# Reading a Nanobody Interface on a DUF234 Domain-Containing Protein

The target is a DUF234 domain-containing protein from unclassified Methanosarcinales; the sequence shown may be one domain of it.

Target sequence: MSNRFDRIGKWWHRDKEIDLVALNEKSREILFIECKWKDMSPGAAKRELGKLEEKSEHVLYDSNKKDFGLIAKSIDKKEDLRQAGYLVMDLSDFRSKIG

Starting nanobody, numbered sequentially like the target: QVQLQESGGGLVQAGGSLRLSCAASGNIEGLLLGGWYRQAPGKEREFVAGILFQFTFYADSVKGRFTISRDNAKNTVYLQMNSLKPEDTAVYYCAAFDFGPEERYWGQGTQVTVSS

Backbone model:
Amino acid sequence: MSNRFDRIGKWWHRDKEIDLVALNEKSREILFIECKWKDMSPGAAKRELGKLEEKSEHVLYDSNKKDFGLIAKSIDKKEDLRQAGYLVMDLSDFRSKIG
Amino acid sequence: QVQLQESGGGLVQAGGSLRLSCAASGNIEGLLLGGWYRQAPGKEREFVAGILFQFTFYADSVKGRFTISRDNAKNTVYLQMNSLKPEDTAVYYCAAFDFGPEERYWGQGTQVTVSS
């Protein structure tokens, strides 16, 4: 099966929330994603990803691989963030042609 | 295996309404359900509407006329289409999103035909 993850949901504990946590229970990969529905400068995007990384430390899960991502209305210089290892998506990614 | 099945298409006069449904089944628990795309004859497939958690977003050509919604208990995504125009004539496809190499799954499509 080609799906990267087999479970997706929101996580919260006390006053902390993570908008999306995706798990693959066989590979023990975990992906944390924050959603901010606004236009994001590179600096703002980096700050949100840093906050997400800090929040993820409260998630008790024995993982082999942790990845972090941001979904927003627009994200400037997305490719720089992707090369840094982040999963980033914005509205243009959903609007792209699929052939 | 993932299966997406669209329904609700048909023939309608301009100004009319249709409601499309996309029922998802199979190994879908890791997928984000909630995209509609369309393809008119001789044209490329284009984005129509999407829903991601609480956020909805639309192509400019349908904004104000179409509404996307999701029933998580039924694993079904809906597209309410009002004030239909002949230029809305197309095969409509629903999509589910994965964060892996095959980032989208498609249904088989449902035909919407809007007569003048």

The structures and binding outcomes below are all computed estimates; none has been measured in a laboratory.

## CDR2 and the tip of CDR3

Step 1. What is the expected binding outcome of F55L in CDR2 with G100Q and Y105I in CDR3, made on the starting design?

Result: Probably diminished binding, so the start remains the current lead. In the start, Phe55 packs against the target's Cys35 and Trp37, Tyr105 hydrogen-bonds to the target's Asn3, and Gly100 has no steady contact. The variant's pose is too uncertain to show what replaces these. One likely factor is that an isoleucine side chain cannot hydrogen-bond to Asn3 as tyrosine does.

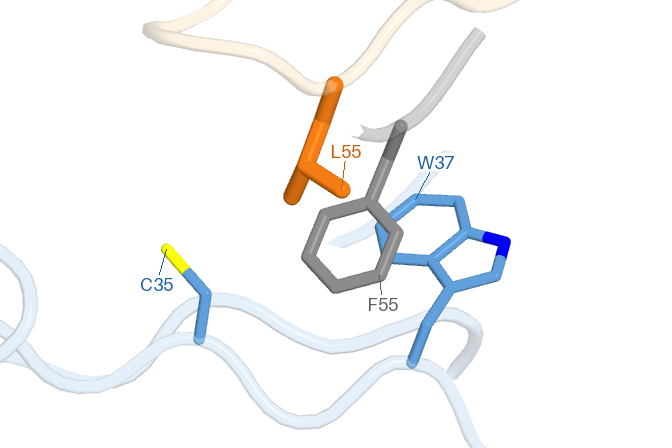
Close-up of F55L, with the old side chain in gray, the new one in orange and the target's Cys35 and Trp37 in blue. In every panel, a dashed line is a polar contact in that particular model; the text counts only contacts that most of the models share.

Step 2. Give me a call on F55L, F57V and Y58W, all in CDR2: keep, cut, or indifferent?

Result: Cut; binding is predicted to worsen by a large margin. Phe55 covers the target's Cys35 and Trp37, Phe57 covers Trp37, Leu91 and Phe94, and Tyr58 hydrogen-bonds to Arg95 through its own backbone. No new contacts can be read with confidence. Shrinking two neighboring phenylalanines at once probably leaves Trp37 less well covered.

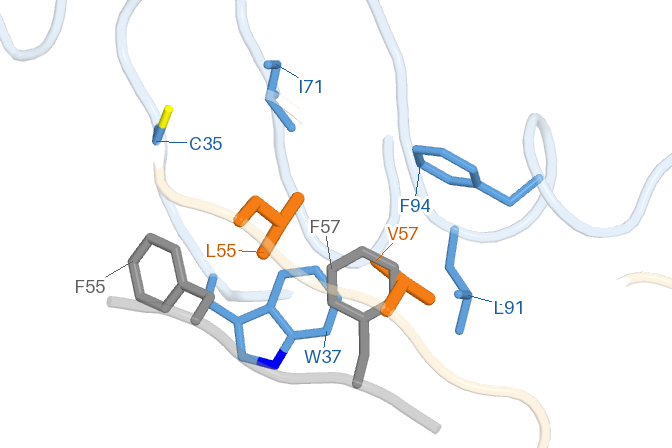
Close-up of F57V and F55L, with the target's Cys35, Trp37, Ile71, Leu91 and Phe94.

## Leu32 and Arg104

Step 3. What's the likely effect of L32A in CDR1, F55L in CDR2 and R104K in CDR3?

Result: Likely a large loss in binding, and the lead is unchanged. Leu32 rests on the target's Ile8 and Leu20, and Phe55 on Cys35 and Trp37. The Arg104 side chain hydrogen-bonds to the backbone of Asp93 and lies against Ile98. The model gives no dependable view of the new side chains. Alanine is much smaller than leucine, so it probably buries less of Ile8 and Leu20.

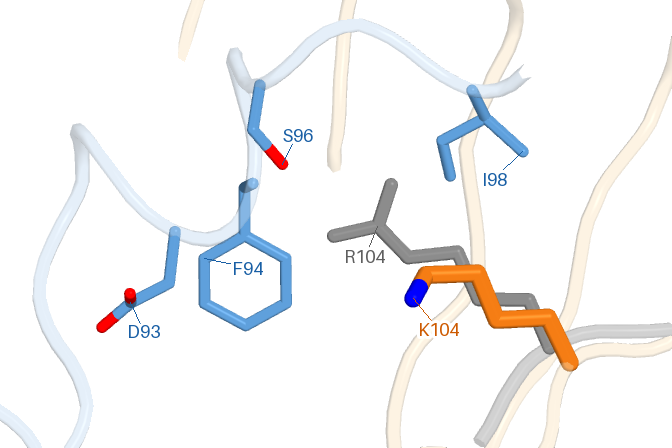
Close-up of R104K, the variant laid onto the earlier design's pose, with the target's Asp93, Phe94, Ser96 and Ile98.

Step 4. If G30T and L32N in CDR1 and R104F in CDR3 were the only differences from the current lead, would predicted binding remain the same?

Result: No, it would be expected to decrease greatly. Gly30 only grazes the target's Phe5 to Ile8 stretch, while Leu32 packs on Ile8 and Leu20, and Arg104 holds the Asp93 backbone and touches Ile98. What the replacements do is unclear from the model. Phenylalanine's side chain has neither charge nor hydrogen-bonding groups, which probably costs the Asp93 link.

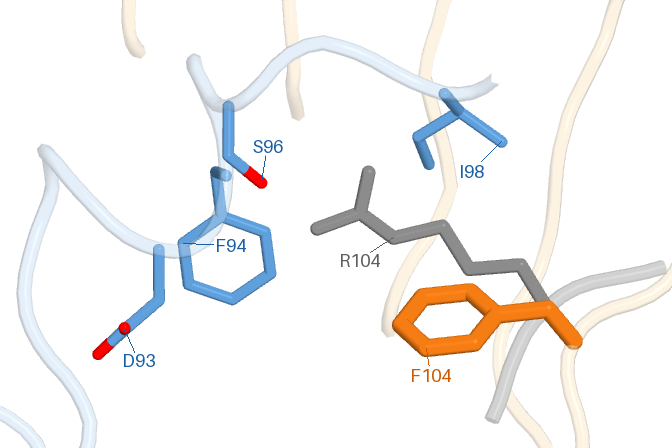
Close-up of R104F, the variant laid onto the earlier design's pose, with the target's Asp93, Phe94, Ser96 and Ile98.

## CDR1 against the body of CDR3

Step 5. What is the expected binding outcome of L31E in CDR1 with F97Y and F99D in CDR3?

Result: Probably much diminished binding; the start still leads. Leu31 packs on the target's Asn3, and Phe97 has no steady contact. Phe99 sits among the target's Phe5, Ile8, Leu20, Leu31 and Ile33. The variant's own contacts cannot be trusted. A charged aspartate is probably a poor match for such a greasy pocket.

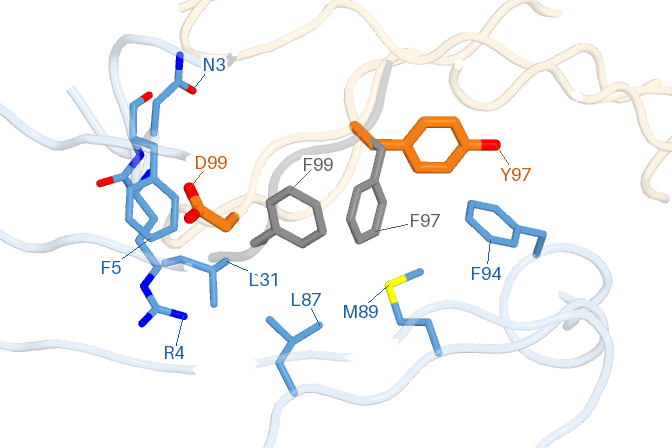
Close-up of F99D and F97Y, the variant laid onto the earlier design's pose, with the target's Asn3, Arg4, Phe5, Leu31, Leu87, Met89 and Phe94.

Step 6. Give me a call on F97L, E102F and R104H, all in CDR3: keep, cut, or indifferent?

Result: Cut; predicted binding worsens greatly. Phe97 and Glu102 make no steady contact in the lead, whereas Arg104 bonds to the Asp93 backbone and packs on the target's Ile98. The new arrangement is not resolved reliably. Histidine is shorter than arginine and often uncharged, so it may not replace Arg104's reach and charge.

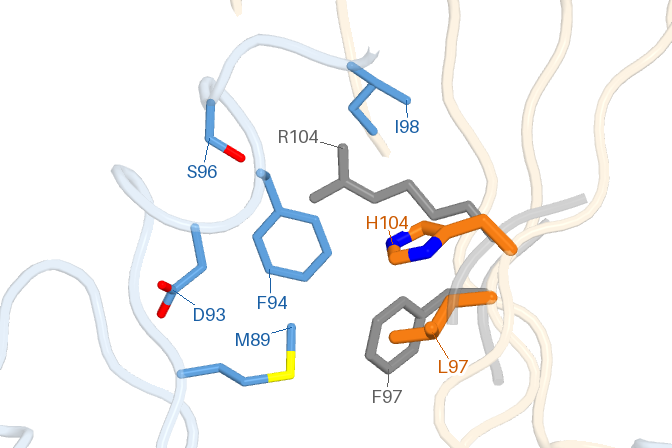
Close-up of R104H and F97L, the variant laid onto the earlier design's pose, with the target's Met89, Asp93, Phe94, Ser96 and Ile98.

## Phe57 and its surroundings

Step 7. What's the likely effect of F57I in CDR2 with G100S and R104E in CDR3?

Result: Likely a loss in binding, so nothing carries forward. Phe57 covers the target's Trp37, Leu91 and Phe94, Gly100 has no steady contact, and Arg104 holds the Asp93 backbone beside Ile98. The replacement contacts are unknown. R104E reverses the charge, placing a negative side chain near the target's negative Asp93, a plausible source of repulsion.

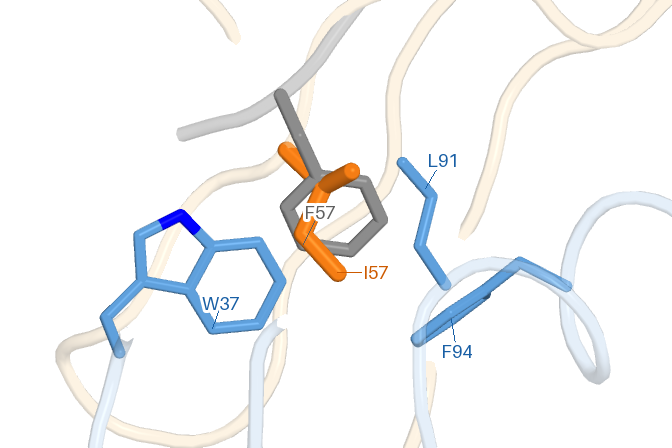
Close-up of F57I, with the target's Trp37, Leu91 and Phe94.

Step 8. If L31F in CDR1, F57Y in CDR2 and D98N in CDR3 were the only differences from the current lead, would predicted binding remain the same?

Result: No, it would be expected to decrease. Leu31 packs on the target's Asn3, Phe57 on Trp37, Leu91 and Phe94, and Asp98 touches Asn3 while its side chain hydrogen-bonds to the Arg4 backbone. The variant's pose is not firm enough to compare. Tyrosine adds a polar hydroxyl at a mostly hydrophobic patch, which may be one cost.

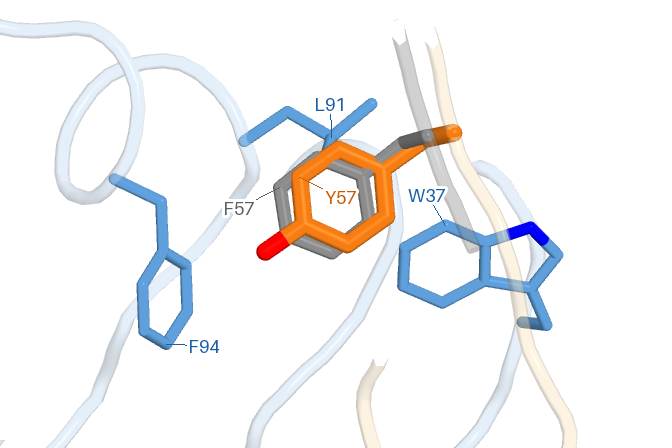
Close-up of F57Y, with the target's Trp37, Leu91 and Phe94.

Step 9. What is the expected binding outcome of L32W in CDR1, F55L in CDR2 and F99E in CDR3?

Result: Probably much diminished binding; the start holds its place. Leu32 covers the target's Ile8 and Leu20, Phe55 covers Cys35 and Trp37, and Phe99 fills the pocket around Phe5, Ile8, Leu20, Leu31 and Ile33. The altered contacts remain uncertain. Glutamate probably suffers there because its charge is poorly suited to hydrophobic surroundings.

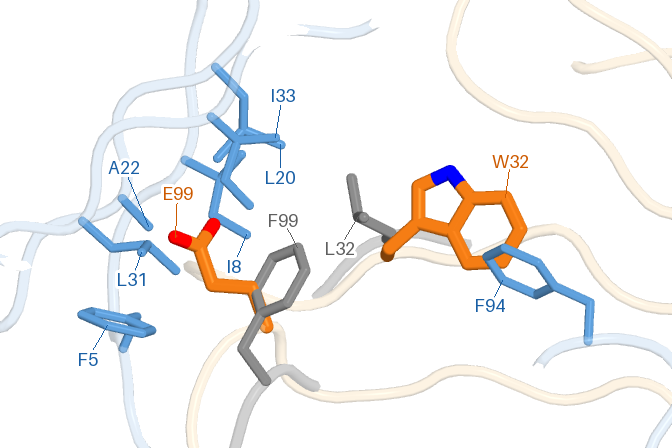
Close-up of F99E and L32W, the variant laid onto the earlier design's pose, with the target's Phe5, Ile8, Leu20, Ala22, Leu31, Ile33 and Phe94.

Step 10. Give me a call on E29L in CDR1, F57I in CDR2 and E102P in CDR3: keep, cut, or indifferent?

Result: Keep; binding is predicted to improve, and all three substitutions join the current lead. Glu29's backbone pairing with the target's Ile8 gives way to Leu29 packing on Phe5 and Ile8. Ile57 keeps Leu91 and Phe94 but drops Trp37, and Pro102 gains Arg82. The pose also shifts: Leu33 reaches Met89, while Asp98 loses its bond to the Arg4 backbone. Leucine's hydrophobic side chain plausibly suits Phe5 and Ile8, but the three changes cannot be separated.

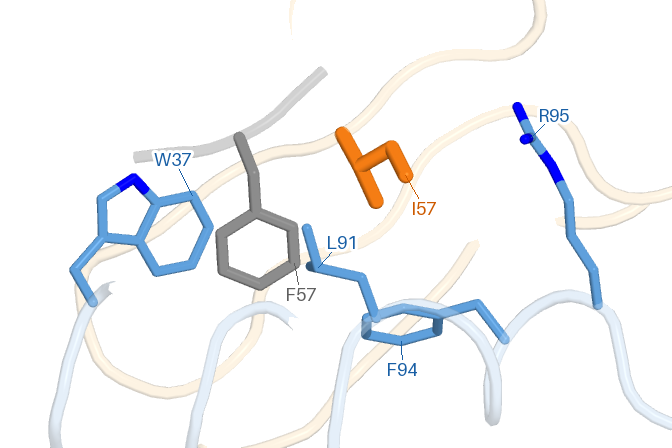
Close-up of F57I, with the target's Trp37, Leu91, Phe94 and Arg95.

## The glycines at 50 and 100

Step 11. What's the likely effect of N27S in CDR1, G50Y in CDR2 and G100L in CDR3 on this new lead?

Result: Likely a large loss in binding; the step 10 design stays in front. Asn27's side-chain bond to the target's Ser2 backbone disappears with serine. Tyr50 gains packing on Leu91 and Phe94, and Leu100 packs on Leu87, but Phe47 loses Phe94 and Leu52 loses Ile71. The bulk of tyrosine in place of glycine may displace these neighbors.

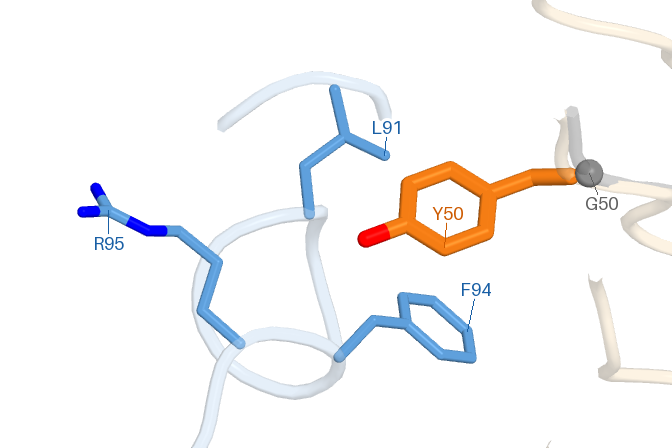
Close-up of G50Y, the old binder laid onto the new pose, with the target's Leu91, Phe94 and Arg95.

Step 12. If F55W in CDR2 and R104S and Y105H in CDR3 were the only differences from the current lead, would predicted binding remain the same?

Result: No, it would be expected to decrease. Trp55 keeps the target's Trp37 and adds Cys35 and Lys36. Arg104, however, had bonded to Ser96 and to the backbones of Phe94, Ser96 and Lys97, and Ser104 has no steady contact. His105 merely brushes Met1. Serine is short and uncharged, so it probably cannot replace arginine's reach.

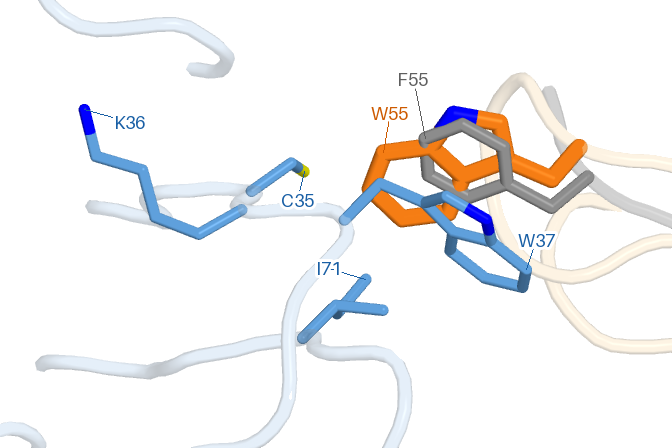
Close-up of F55W, with the target's Cys35, Lys36, Trp37 and Ile71.

## The CDR1 edge

Step 13. What is the expected binding outcome of N27Y and I28L in CDR1 with F97S in CDR3?

Result: Probably diminished binding, with no change of lead. Tyr27 loses Asn27's bond to the target's Ser2 backbone, and Leu28 only skims Asn3 and Phe5 where Ile28 packed on Phe5 and Ile8. Phe97 had covered Met89, Asp93 and Phe94; Ser97 hardly reaches Met89. Serine's small, polar side chain probably offers too little surface here.

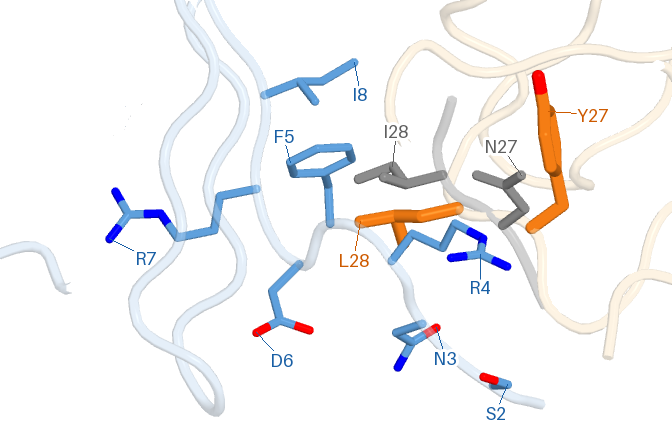
Close-up of I28L and N27Y, with the target's Ser2, Asn3, Arg4, Phe5, Asp6, Arg7 and Ile8.

Step 14. Give me a call on I28H in CDR1, G50Y in CDR2 and G100T in CDR3: keep, cut, or indifferent?

Result: Cut; binding is predicted to worsen greatly. Ile28 packs on the target's Phe5 and Ile8, while Gly50 and Gly100 lie only lightly against Phe94 and Leu87. The new contacts cannot be assigned. Histidine is more polar than isoleucine and probably less at home beside Phe5 and Ile8.

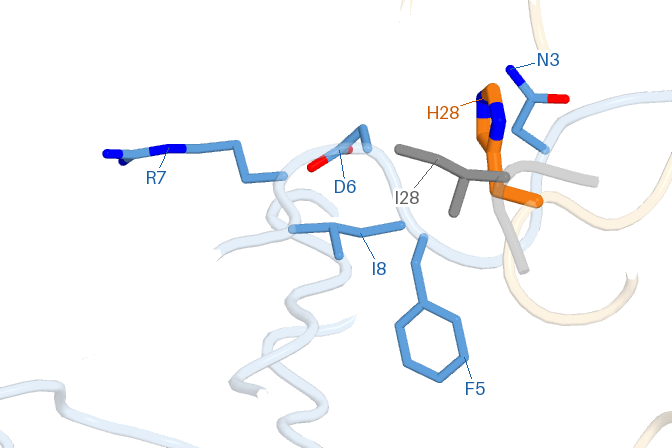
Close-up of I28H, with the target's Asn3, Phe5, Asp6, Arg7 and Ile8.

## CDR3 tip and CDR2 floor

Step 15. What's the likely effect of D98V, G100F and P102D, all in CDR3?

Result: Likely a loss in binding; the step 10 design still leads. Phe100 packs on the target's Leu87, but Val98 loses Asp98's contact with Met1 and Asp102 loses Pro102's contact with Arg82. Leu52 also lets go of Asp90 and Leu91. Opposite charges could attract Asp102 to Arg82, yet no steady contact appears, so the added charge probably gives little help.

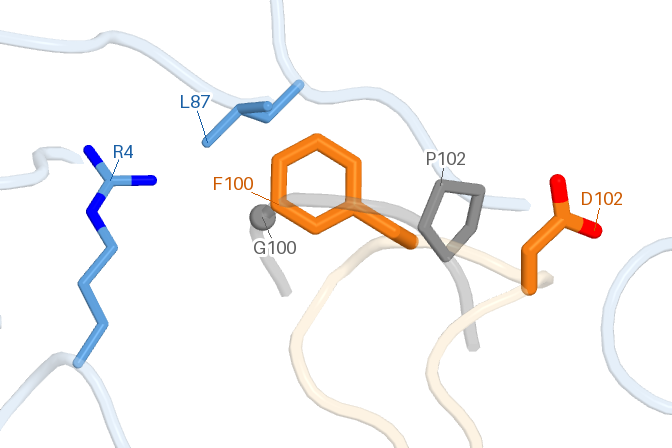
Close-up of P102D and G100F, the old binder laid onto the new pose, with the target's Arg4 and Leu87.

Step 16. If L29A in CDR1, L52M in CDR2 and G100N in CDR3 were the only differences from the current lead, would predicted binding remain the same?

Result: No, it would be expected to decrease. Ala29 just grazes the target's Phe5 and Ile8, where Leu29 packed firmly. Met52 gains Trp37 but loses Leu91, and Asn100 packs on Leu87. Alanine's smaller side chain probably leaves Phe5 and Ile8 underfilled.

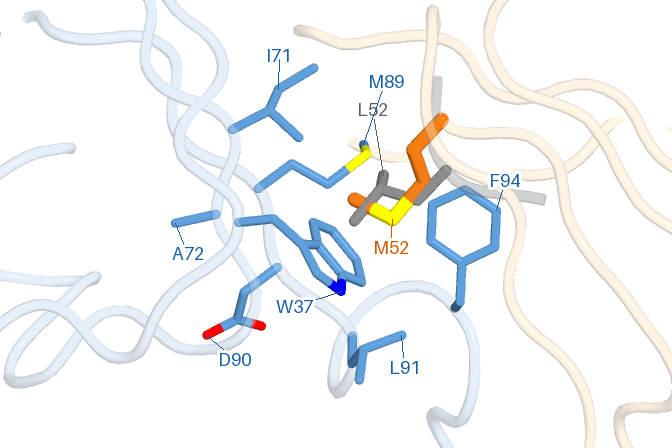
Close-up of L52M, with the target's Trp37, Ile71, Ala72, Met89, Asp90, Leu91 and Phe94.

Step 17. What is the expected binding outcome of L33F in CDR1, F53M in CDR2 and F97L in CDR3?

Result: Probably improved binding; all three substitutions are carried forward. Phe33 keeps the target's Met89 and adds Ile71. Met53 keeps Cys35 and adds Leu20 and Ile71, while Leu97 retains Met89, Asp93 and Phe94. Asp98 gains hydrogen bonds to Ser2, though Pro102 loses Arg82. Broader hydrophobic cover around Ile71 is a plausible reason, but no single substitution can be credited.

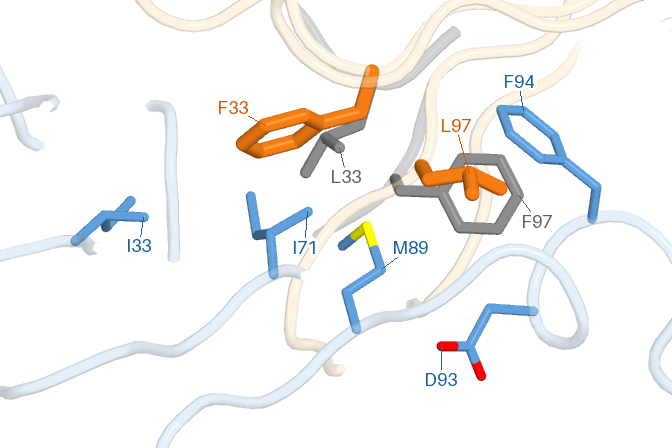
Close-up of F97L and L33F, with the target's Ile33, Ile71, Met89, Asp93 and Phe94.

## The final interface

The best design overall is the one from step 17, carrying E29L, L33F, F53M, F57I, F97L and E102P. It is predicted to bind far better than the start, with moderate confidence in its modelled interface.

Final nanobody: QVQLQESGGGLVQAGGSLRLSCAASGNILGLLFGGWYRQAPGKEREFVAGILMQFTIYADSVKGRFTISRDNAKNTVYLQMNSLKPEDTAVYYCAALDFGPPERYWGQGTQVTVSS

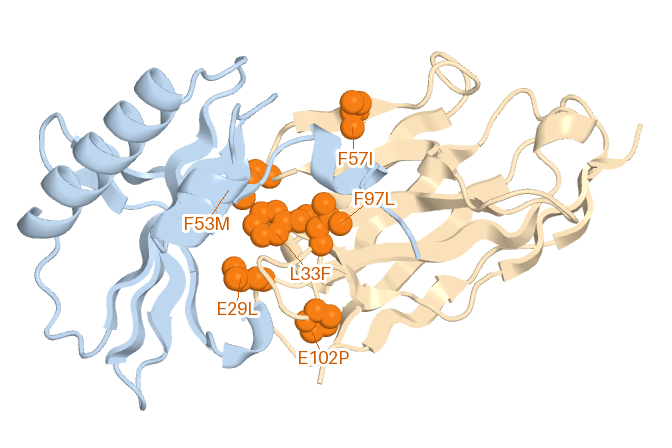
The whole final complex, with the target in pale blue, the binder in pale orange and the side chains that differ from the start as orange spheres.

## What this target wants from a binder

The predictions favor a mostly hydrophobic face with a few well-placed polar anchors. In CDR1, Ile28 and Leu29 suit the target's Phe5 and Ile8, and Phe33 suits Ile71 and Met89. Asn27 is worth keeping, since both replacements come with losses.

In CDR2, Met53 spans Leu20, Cys35 and Ile71. Phe55 looks best left alone: leucine and tryptophan both appear only in weaker designs. Position 57 depends on its company, as isoleucine falls in one combination and rises in another. Gly50 is better left small, because tyrosine accompanies a large predicted loss both times.

In CDR3, Phe99 needs to stay hydrophobic; acidic replacements accompany large losses. Arg104 calls for arginine itself, since lysine, histidine, phenylalanine, glutamate and serine all come with losses. Asp98 offers a polar anchor at Ser2. Leucine at 97 has mixed results, and serine there fares poorly. Gly100 tolerates none of the replacements tried, even those that gain contact with Leu87. Proline at 102 belongs to the better designs, but its contact with Arg82 does not last.

What to avoid, then, is charge in the hydrophobic pocket, bulk at the glycines, and the loss of Arg104. Since substitutions always came in groups, these remain patterns in predictions, not proven effects of single residues.